# Refining a minibinder against 5'-methylthioadenosine nucleosidase

The target was 5'-methylthioadenosine nucleosidase from Pseudomonadota.

Target sequence: MSNQPITPGNTLIVVALEDELPEYMVPGWKVVYTGVGKVNAAIAATEAVLEARPAHLINYGTAGTLNPEITGLNRVSYIVQRDMDVRPLGFKLGHTPFDTINHIDLSGTGVSLGTGDHFVTTPPELITDIVDMEAYALAKVAKSFECDLQCWKYISDNADDNAADQWAENVAKGAHAFVEQVITPLKNETYRSF

Starting binder: SRARAIARLNALFSRENFELEEMFARLRREYRRARRENPGGGDRRRVDRRFVRELRRERREIQRRYSREFRRLFRAILRAR

Predicted starting complex, target first:
């Protein structure tokens, strides 16, 4: 992992949709909008990393929660691919065949996250605290290019029958929390180091 | 119905993934051909930059189409409640 301090110049903020974090809310930072799902996230992040060669990626986005006690903005410390299912061939649920990695640990204390390419409205078989559609792909890209990754998710829905309505209502609400709790402190640290 | 609308949303994500994978496979083949035809070190950077530029352009175009459909479908879900 990189020991470089996080600065706007060596960092890409990675978000699926502009609706989740409008670019004007993070002036001076470079934001990459990947689109939804693991394929979009992997392609867009690879493009951006090859072009900018950042030391750090900061993922922000919305997530559904499988635990009603988890609310607001959360740091993620554990990511698994919830929709990789090759059990008929003897692999465990969430294990990519012939991959030495079956989950990805991130620095810091946080929640567990299951990434998959379906919008969740019933609990997935692989149990995690929260669910999304991008983070595992971003973590794989970060690992491949030796970028440090932080992942922050704002709980937009309860991953149940009402998840689509809740997401629509809440999709933009986490951006201020992300800016205040994550981005502003980092910018202030960079400023003071000069 | 709401269940049908959610199923359509997930089908939309699957269709987008399919187009992205087909686009990537095609661009990768073109990139590999270009690298074979330009083995000199000086031309390598130019071929690589072209690949990234083409990949970004085509990915964004696919994403714009599916984003419009996603928003249209999502609004329909909200009206159906």
């Amino acid at each position: 992992m990189s020991n470089q301090p996080i600065t706007p110049g060596n960092t890409l903020i990675v978000v699926a949709l502009e609706d989740e974090l409008p670019e004007y809310m993070v002036p001076g930072w470079k934001v990459v909008y990947t689109g939804v799902g693991k394929v979009n996230a992997a392609i867009a992040a690879t493009e951006a990393v090859l072009e900018a060669r950042p030391a750090h990626l900061i993922n922000y986005g919305t997530a559904g929660t499988l635990n009603p006690e988890i609310t607001g903005l959360n740091r993620v410390s554990y990511i698994v691919q919830r929709d990789m299912d090759v059990r008929p061939l003897g692999f465990k649920l969430g294990h990519t065949p012939f991959d030495t990695i079956n989950h990805i640990d991130l620095s810091g204390t946080g929640v567990s996250l299951g990434t998959g390419d379906h919008f969740v409205t019933t609990p997935p078989e692989l149990i995690t605290d929260i669910v999304d559609m991008e983070a595992y792909a971003l973590a794989k890209v970060a690992k491949s290019f030796e970028c440090d990754l932080q992942c922050w998710k704002y709980i937009s829905d309860n991953a149940d029958d009402n998840a689509a309505d809740q997401w629509a209502e809440n999709v933009a609400k986490g951006a201020h929390a992300f800016v205040e709790q994550v981005i502003t402190p980092l910018k202030n640290e960079t400023y003071r180091s000069f | 119905s709401r269940a049908r609308a959610i199923a359509r949303l997930n089908a939309l994500f699957s269709r987008e993934n399919f187009e992205l994978e087909e686009m990537f496979a095609r661009l990768r083949r073109e990139y590999r051909r270009a690298r074979r035809e330009n083995p000199g070190g000086g031309d390598r950077r130019r071929v690589d930059r072209r690949f990234v530029r083409e990949l970004r352009r085509e990915r964004r175009e696919i994403q714009r189409r599916y984003s419009r459909e996603f928003r249209r479908l999502f609004r329909a879900i909200l009206r159906a409640r």

All structures and outcomes here were predicted by computation rather than measured.

## 1. L9K+R59A+R71E

In the starting binder, the first parent, R59 lay against target I43 and A44 and formed a salt bridge with E47. Binder R71 paired with target D19, while L9 had no steady partner. With L9K+R59A+R71E, the parent was predicted to remain by far the better binder.

The variant could not be placed reliably on the target. Removing positive charges that faced acidic residues was a plausible cause, though no change was tested alone.

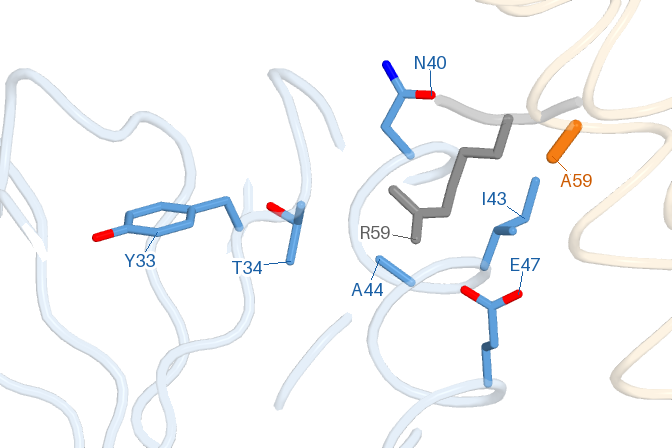
R59A beside target I43, A44 and E47, with the old side chain gray, the new one orange and target residues blue. Dashes in these pictures mark polar contacts in a single prediction; the text goes by what most predictions agree on, which may be fewer bonds.

## 2. E16R

E16, on the binder's first helix, hydrogen-bonded to target N40. Computationally, the binder carrying E16R bound less favorably than the parent.

No dependable binding mode emerged. Glutamate accepts hydrogen bonds whereas the longer arginine donates them, so it probably could not fill the same role.

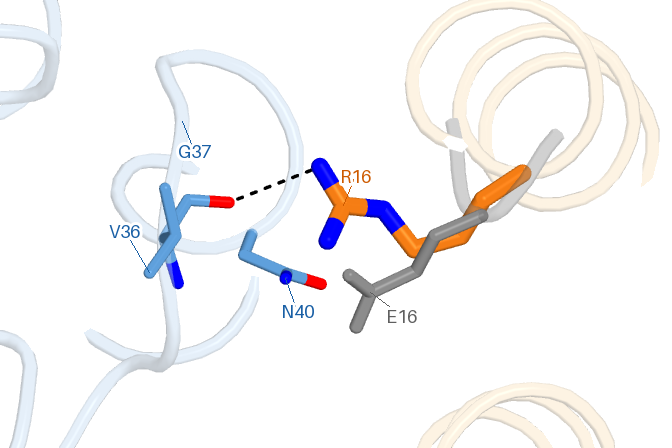
E16R near target V36, G37 and N40.

## 3. I77V

I77, late in the binder's second helix, grazed target A164 and D165. I77V was predicted to enhance engagement, and this variant became the parent.

Valine, one carbon smaller, only brushed A164. Binder Q63 gained packing against target G35, and binder L78 against A164, while some contacts with target E47 disappeared. The helix may have settled differently, but the contacts offered no clear explanation.

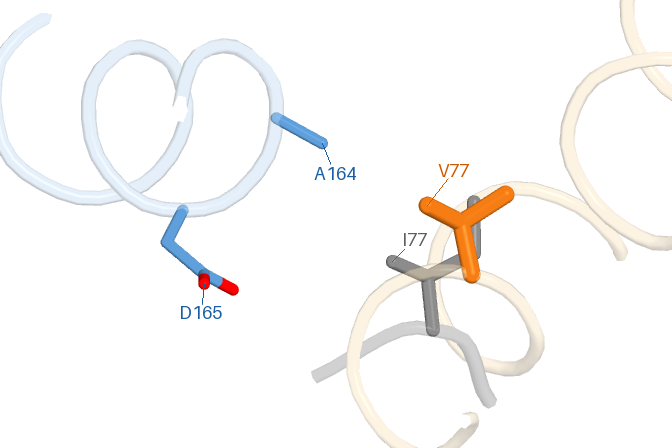
I77V beside target A164 and D165.

## 4. E16R

In the new parent, E16 still hydrogen-bonded to target N40. E16R was scored against this background, and its predicted binding was judged much worse.

Again the complex was uncertain, consistent with the N40 bond helping to position the first helix.

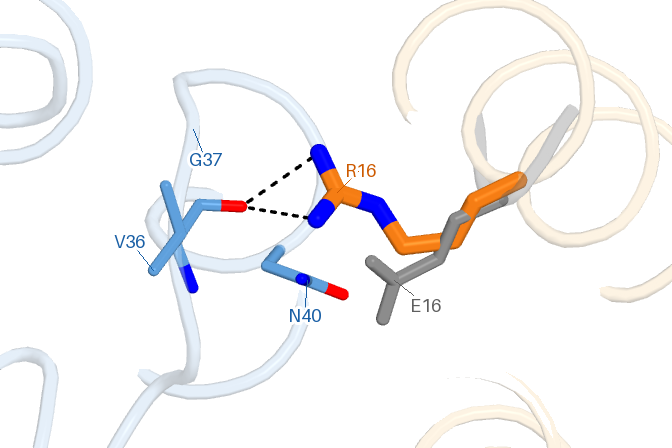
E16R with target V36, G37 and N40.

## 5. E16R+R68P+R79Y

Binder E16 bonded to target N40, whereas binder R68 and R79 made no lasting contact. For modelled binding, E16R+R68P+R79Y was very harmful.

R16 hydrogen-bonded to the backbone of target V36, and neither P68 nor Y79 found a partner. Binder F70 and F74 lost their packing on target W167 and A164, respectively, although the first helix gained some elsewhere. Proline disrupts helical hydrogen bonding, so it may have disturbed the second helix, adding to any cost of E16R.

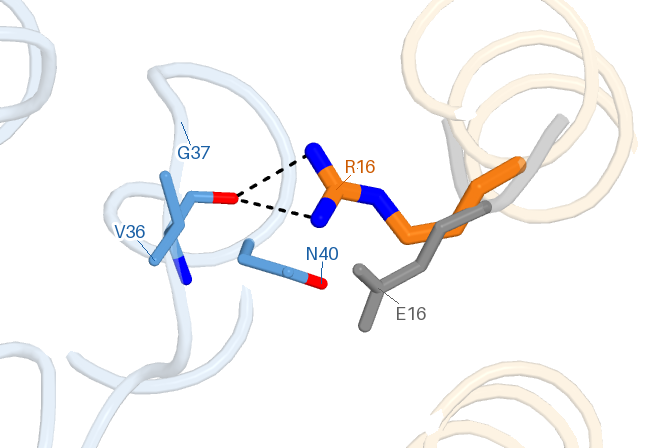
E16R alongside target V36, G37 and N40.

## 6. I6V+V47I+R65K+L78F

Binder L78 rested on target A164, D165 and A168, and binder I6 skimmed target F119 and T121. The binder's V47 and R65 had no steady contacts. With I6V+V47I+R65K+L78F, the parent was predicted to be outperformed, and all four changes were kept.

The binder shifted, setting F78 against target F119 and W167 and its V6 against T121. Binder F24 reached target I43, while binder R2 lost its salt bridge to target D165. A ring meeting aromatic neighbors was an attractive explanation, but its contribution was not isolated.

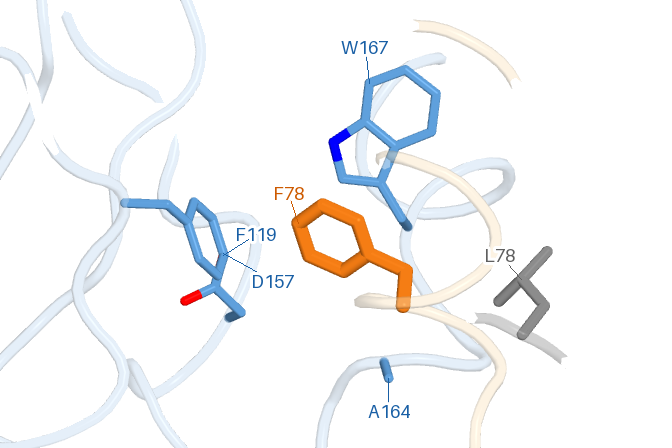
L78F near target F119, A164 and W167, with the old binder laid onto the new pose.

## 7. L20V+F24Y+F74I+F78L

Binder L20 contacted target V39 and N40, and binder F24 covered target I43. The binder's F74 and F78 both met target W167, with F78 also reaching F119. Computationally, L20V+F24Y+F74I+F78L bound far less favorably than the parent.

No trustworthy placement was found. Removing the rings beside W167, shortening a leucine and adding a hydroxyl near I43 could each have weakened hydrophobic packing.

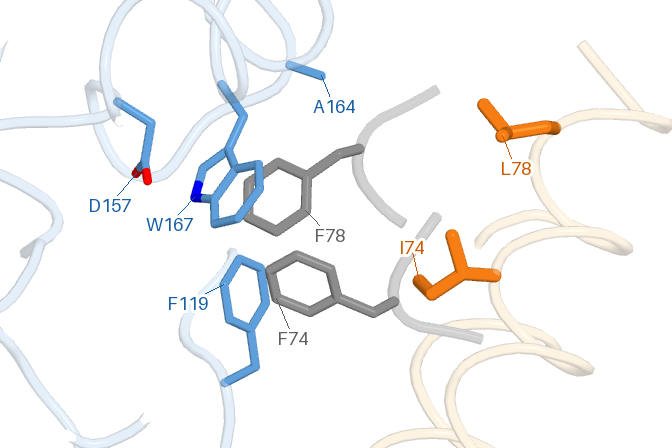
F78L and F74I near target F119, A164 and W167, with the variant laid onto the parent's pose.

## 8. E16R+K65R+R81S

The binder's terminal R81 formed a salt bridge with target D165 and hydrogen-bonded to the backbone of D161. Binder E16 held target N40, and binder K65 had no stable partner. E16R+K65R+R81S was expected to impair engagement severely.

R16 again reached the backbone of target V36, while R65 and S81 made no steady contact. Giving up polar anchors on both the first helix and the tail probably outweighed that new bond.

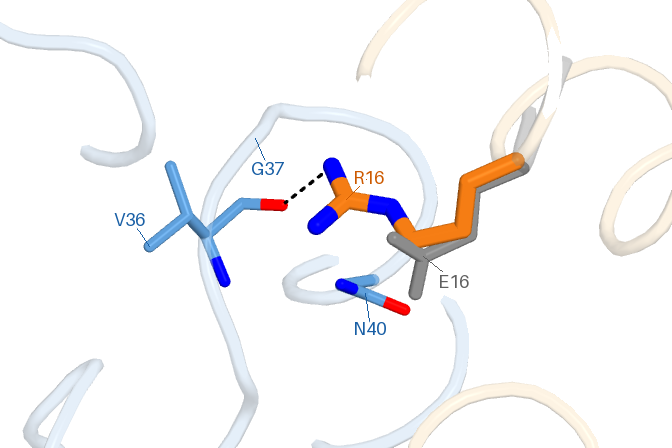
E16R next to target V36, G37 and N40.

## 9. R2K+L9V+F24G

Binder F24 leaned on target I43, while the parent's R2 and L9 lacked consistent contacts. When R2K+L9V+F24G was compared with the parent, its predicted binding was judged much worse.

The variant had no reliable docked position. F24G was the likeliest culprit, since glycine both removes a packing surface and destabilizes helices, though the changes were not separated here.

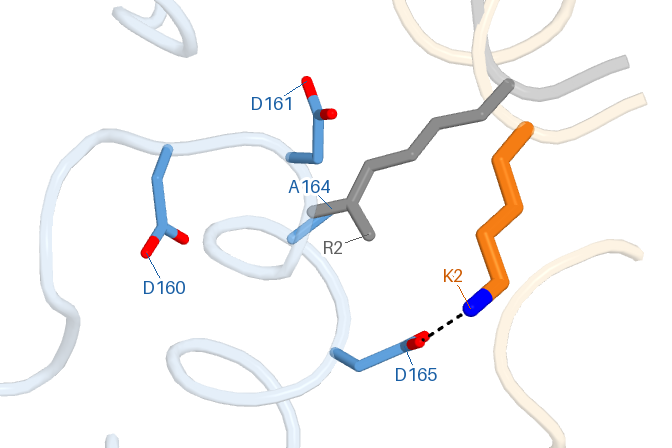
R2K near target D160, D161, A164 and D165.

## 10. E19D+G42A+R79Y

R79, in the binder's tail, lightly touched target A164 and D165; binder E19 and G42 had no regular partners. For predicted binding, E19D+G42A+R79Y was beneficial, and the variant became the parent.

Y79 settled against target W167 and A168, while binder V77 lost contact with target F119. Binder D19 and A42 remained unengaged. Tyrosine may have extended the aromatic cluster, and alanine may have stiffened its loop. Y79 had found no partner in variant 5, suggesting that its role depended on the surrounding sequence.

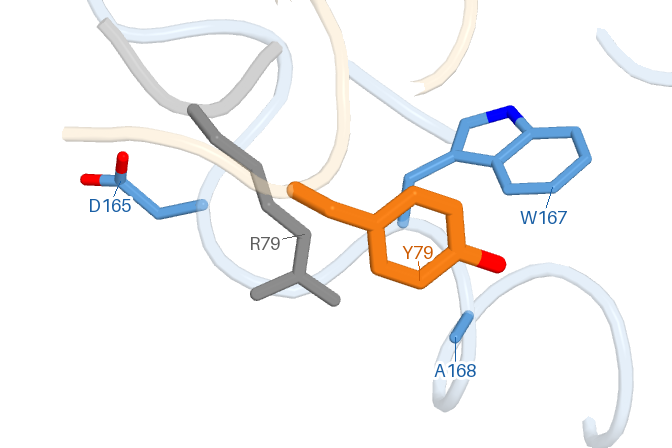
R79Y beside target D165, W167 and A168.

## 11. R2K

Binder R2 now just grazed target A164. With R2K alone, the parent was predicted to be roughly matched, and the change was not kept.

K2 formed a salt bridge with target D165. Ion pairs near a chain end may add little because water competes for both charges.

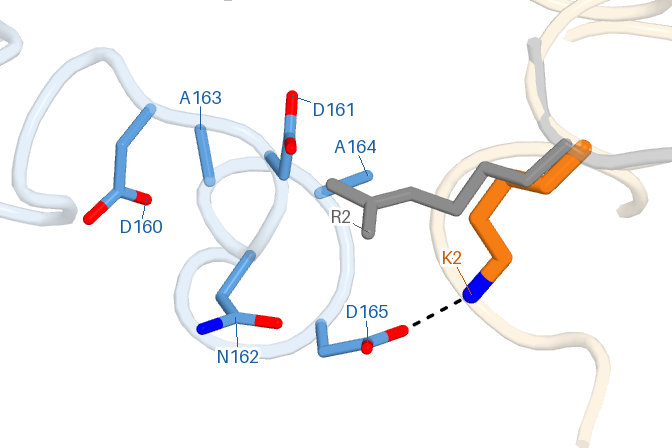
R2K beside the target stretch from D160 to D165.

## 12. E21Y+F24W+R59K

Binder E21 and F24 lay against target V39 and I43, respectively. Binder R59 spanned target I43 and A44 and paired with E47. Computationally, E21Y+F24W+R59K bound much less favorably than the parent.

Y21 only skimmed V39, while W24 met target I43 and T46. K59 gave up E47, instead bonding to the backbone of target T34 and resting on N40 and I43. As in variant 1, losing the arginine's salt bridge was a likely contributor, though the larger rings may also have fitted poorly.

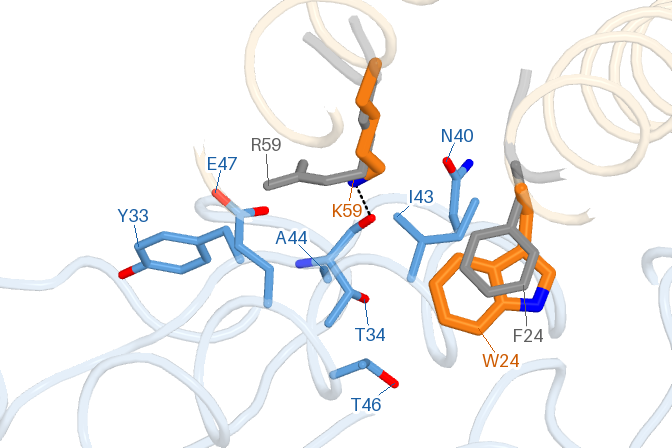
R59K and F24W among target T34, N40, I43, T46 and E47.

## 13. N17L+V52R+L55V+F78R

Binder N17 touched target V39 and hydrogen-bonded to D117. Binder V52 and L55 met target E47, with V52 also reaching L50, and binder F78 nestled against target F119, A164 and W167. N17L+V52R+L55V+F78R was expected to impair engagement greatly.

No credible complex resulted. Leucine could not preserve the D117 bond, and a charged arginine was probably ill suited to the aromatic patch.

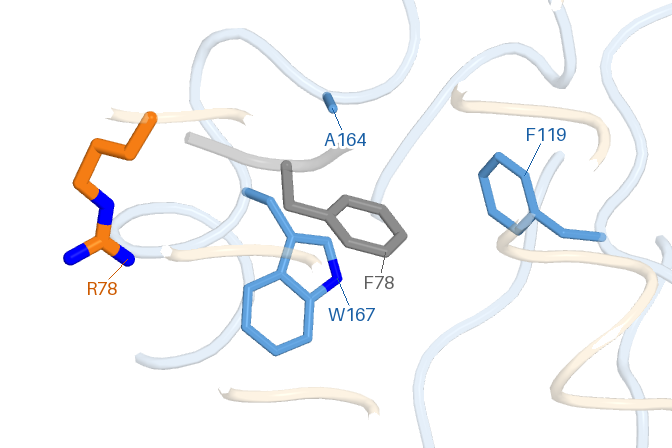
F78R near target F119, A164 and W167, with the variant laid onto the parent's pose.

## 14. E16R+E21A+F74W

Binder F74 sat against target L17 and W167. Binder E16 bonded to target N40, and binder E21 touched target V39. Scored against the parent, E16R+E21A+F74W was judged better in predicted binding, and all three changes were carried forward.

W74 kept both partners and added target V36. A21 still packed against V39, while R16 merely brushed V36 and N40. The broader tryptophan ring may have filled the hydrophobic patch more fully, and alanine may have suited V39 better than a charged residue. Given its earlier results, E16R was perhaps tolerated rather than helpful.

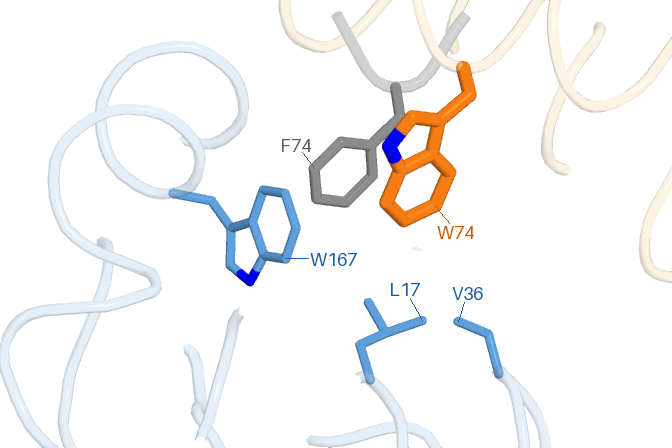
F74W beside target L17, V36 and W167.

## 15. A21E+L55I+R59F+Q63N

Binder A21 touched target V39, and binder L55 lay on target I43 and E47. Binder R59 retained its packing and E47 salt bridge, while binder Q63 hydrogen-bonded to target N40. For modelled binding, A21E+L55I+R59F+Q63N was very harmful.

E21 and N63 preserved their predecessors' contacts, but I55 scarcely reached I43. F59 covered target N40, I43 and A44, and binder F24 lost target A42 and I43. Nonpolar packing apparently could not replace the salt bridge, although looser contact around I43 may have shared the blame.

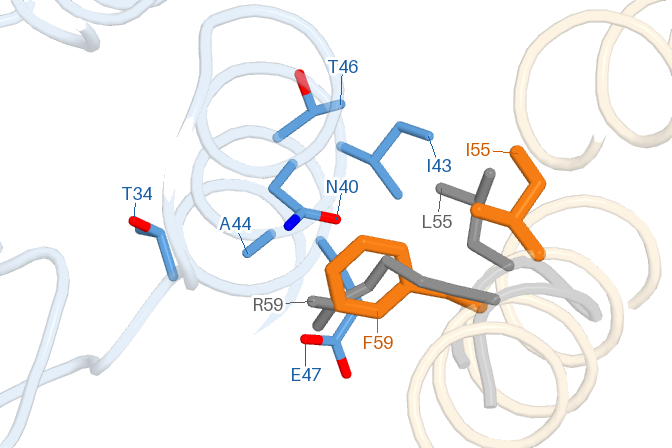
R59F and L55I among target N40, I43, A44 and E47.

## What the predictions favor

Variant 14 was the best design, with a confidently modelled interface and far better predicted binding than the start. It carried I6V+E16R+E19D+E21A+G42A+V47I+R65K+F74W+I77V+L78F+R79Y.

Final binder: SRARAVARLNALFSRRNFDLAEMFARLRREYRRARRENPGGADRRRIDRRFVRELRRERREIQRKYSREFRRLWRAVFYAR

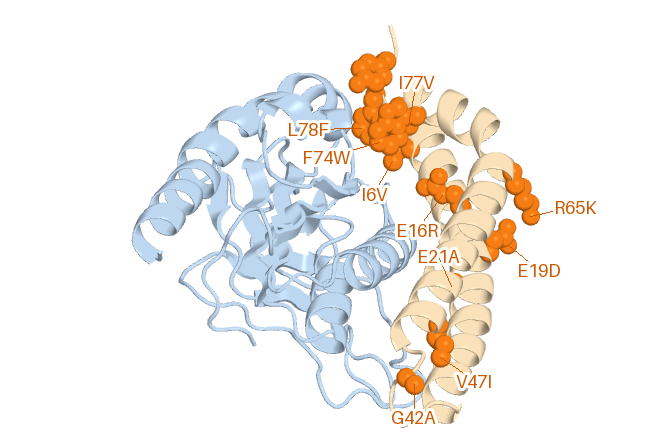
The final complex, with the target pale blue, the binder pale orange and side chains that differ from the start as orange spheres.

The predictions favored aromatic side chains at binder positions 74, 78 and 79, covering target W167 and nearby L17, V36, F119 and A168. They also favored nonpolar packing by binder L20, F24, V52 and L55 along the target helix from V39 to L50, while the binder's unchanged F13 covered target V36 and M133.

Polar contacts complemented this packing. Binder R56 and R59 paired with target E47, and every variant replacing R59 fared far worse. The binder's amides N10, N17 and Q63 hydrogen-bonded to the target's F119 backbone, D117 and N40, respectively.

The predictions argued against removing these anchors, shrinking or charging the aromatic cluster, placing proline or glycine within the helices, and introducing E16R alone. Because most changes came in groups, these preferences were better supported as an overall pattern than at any single position.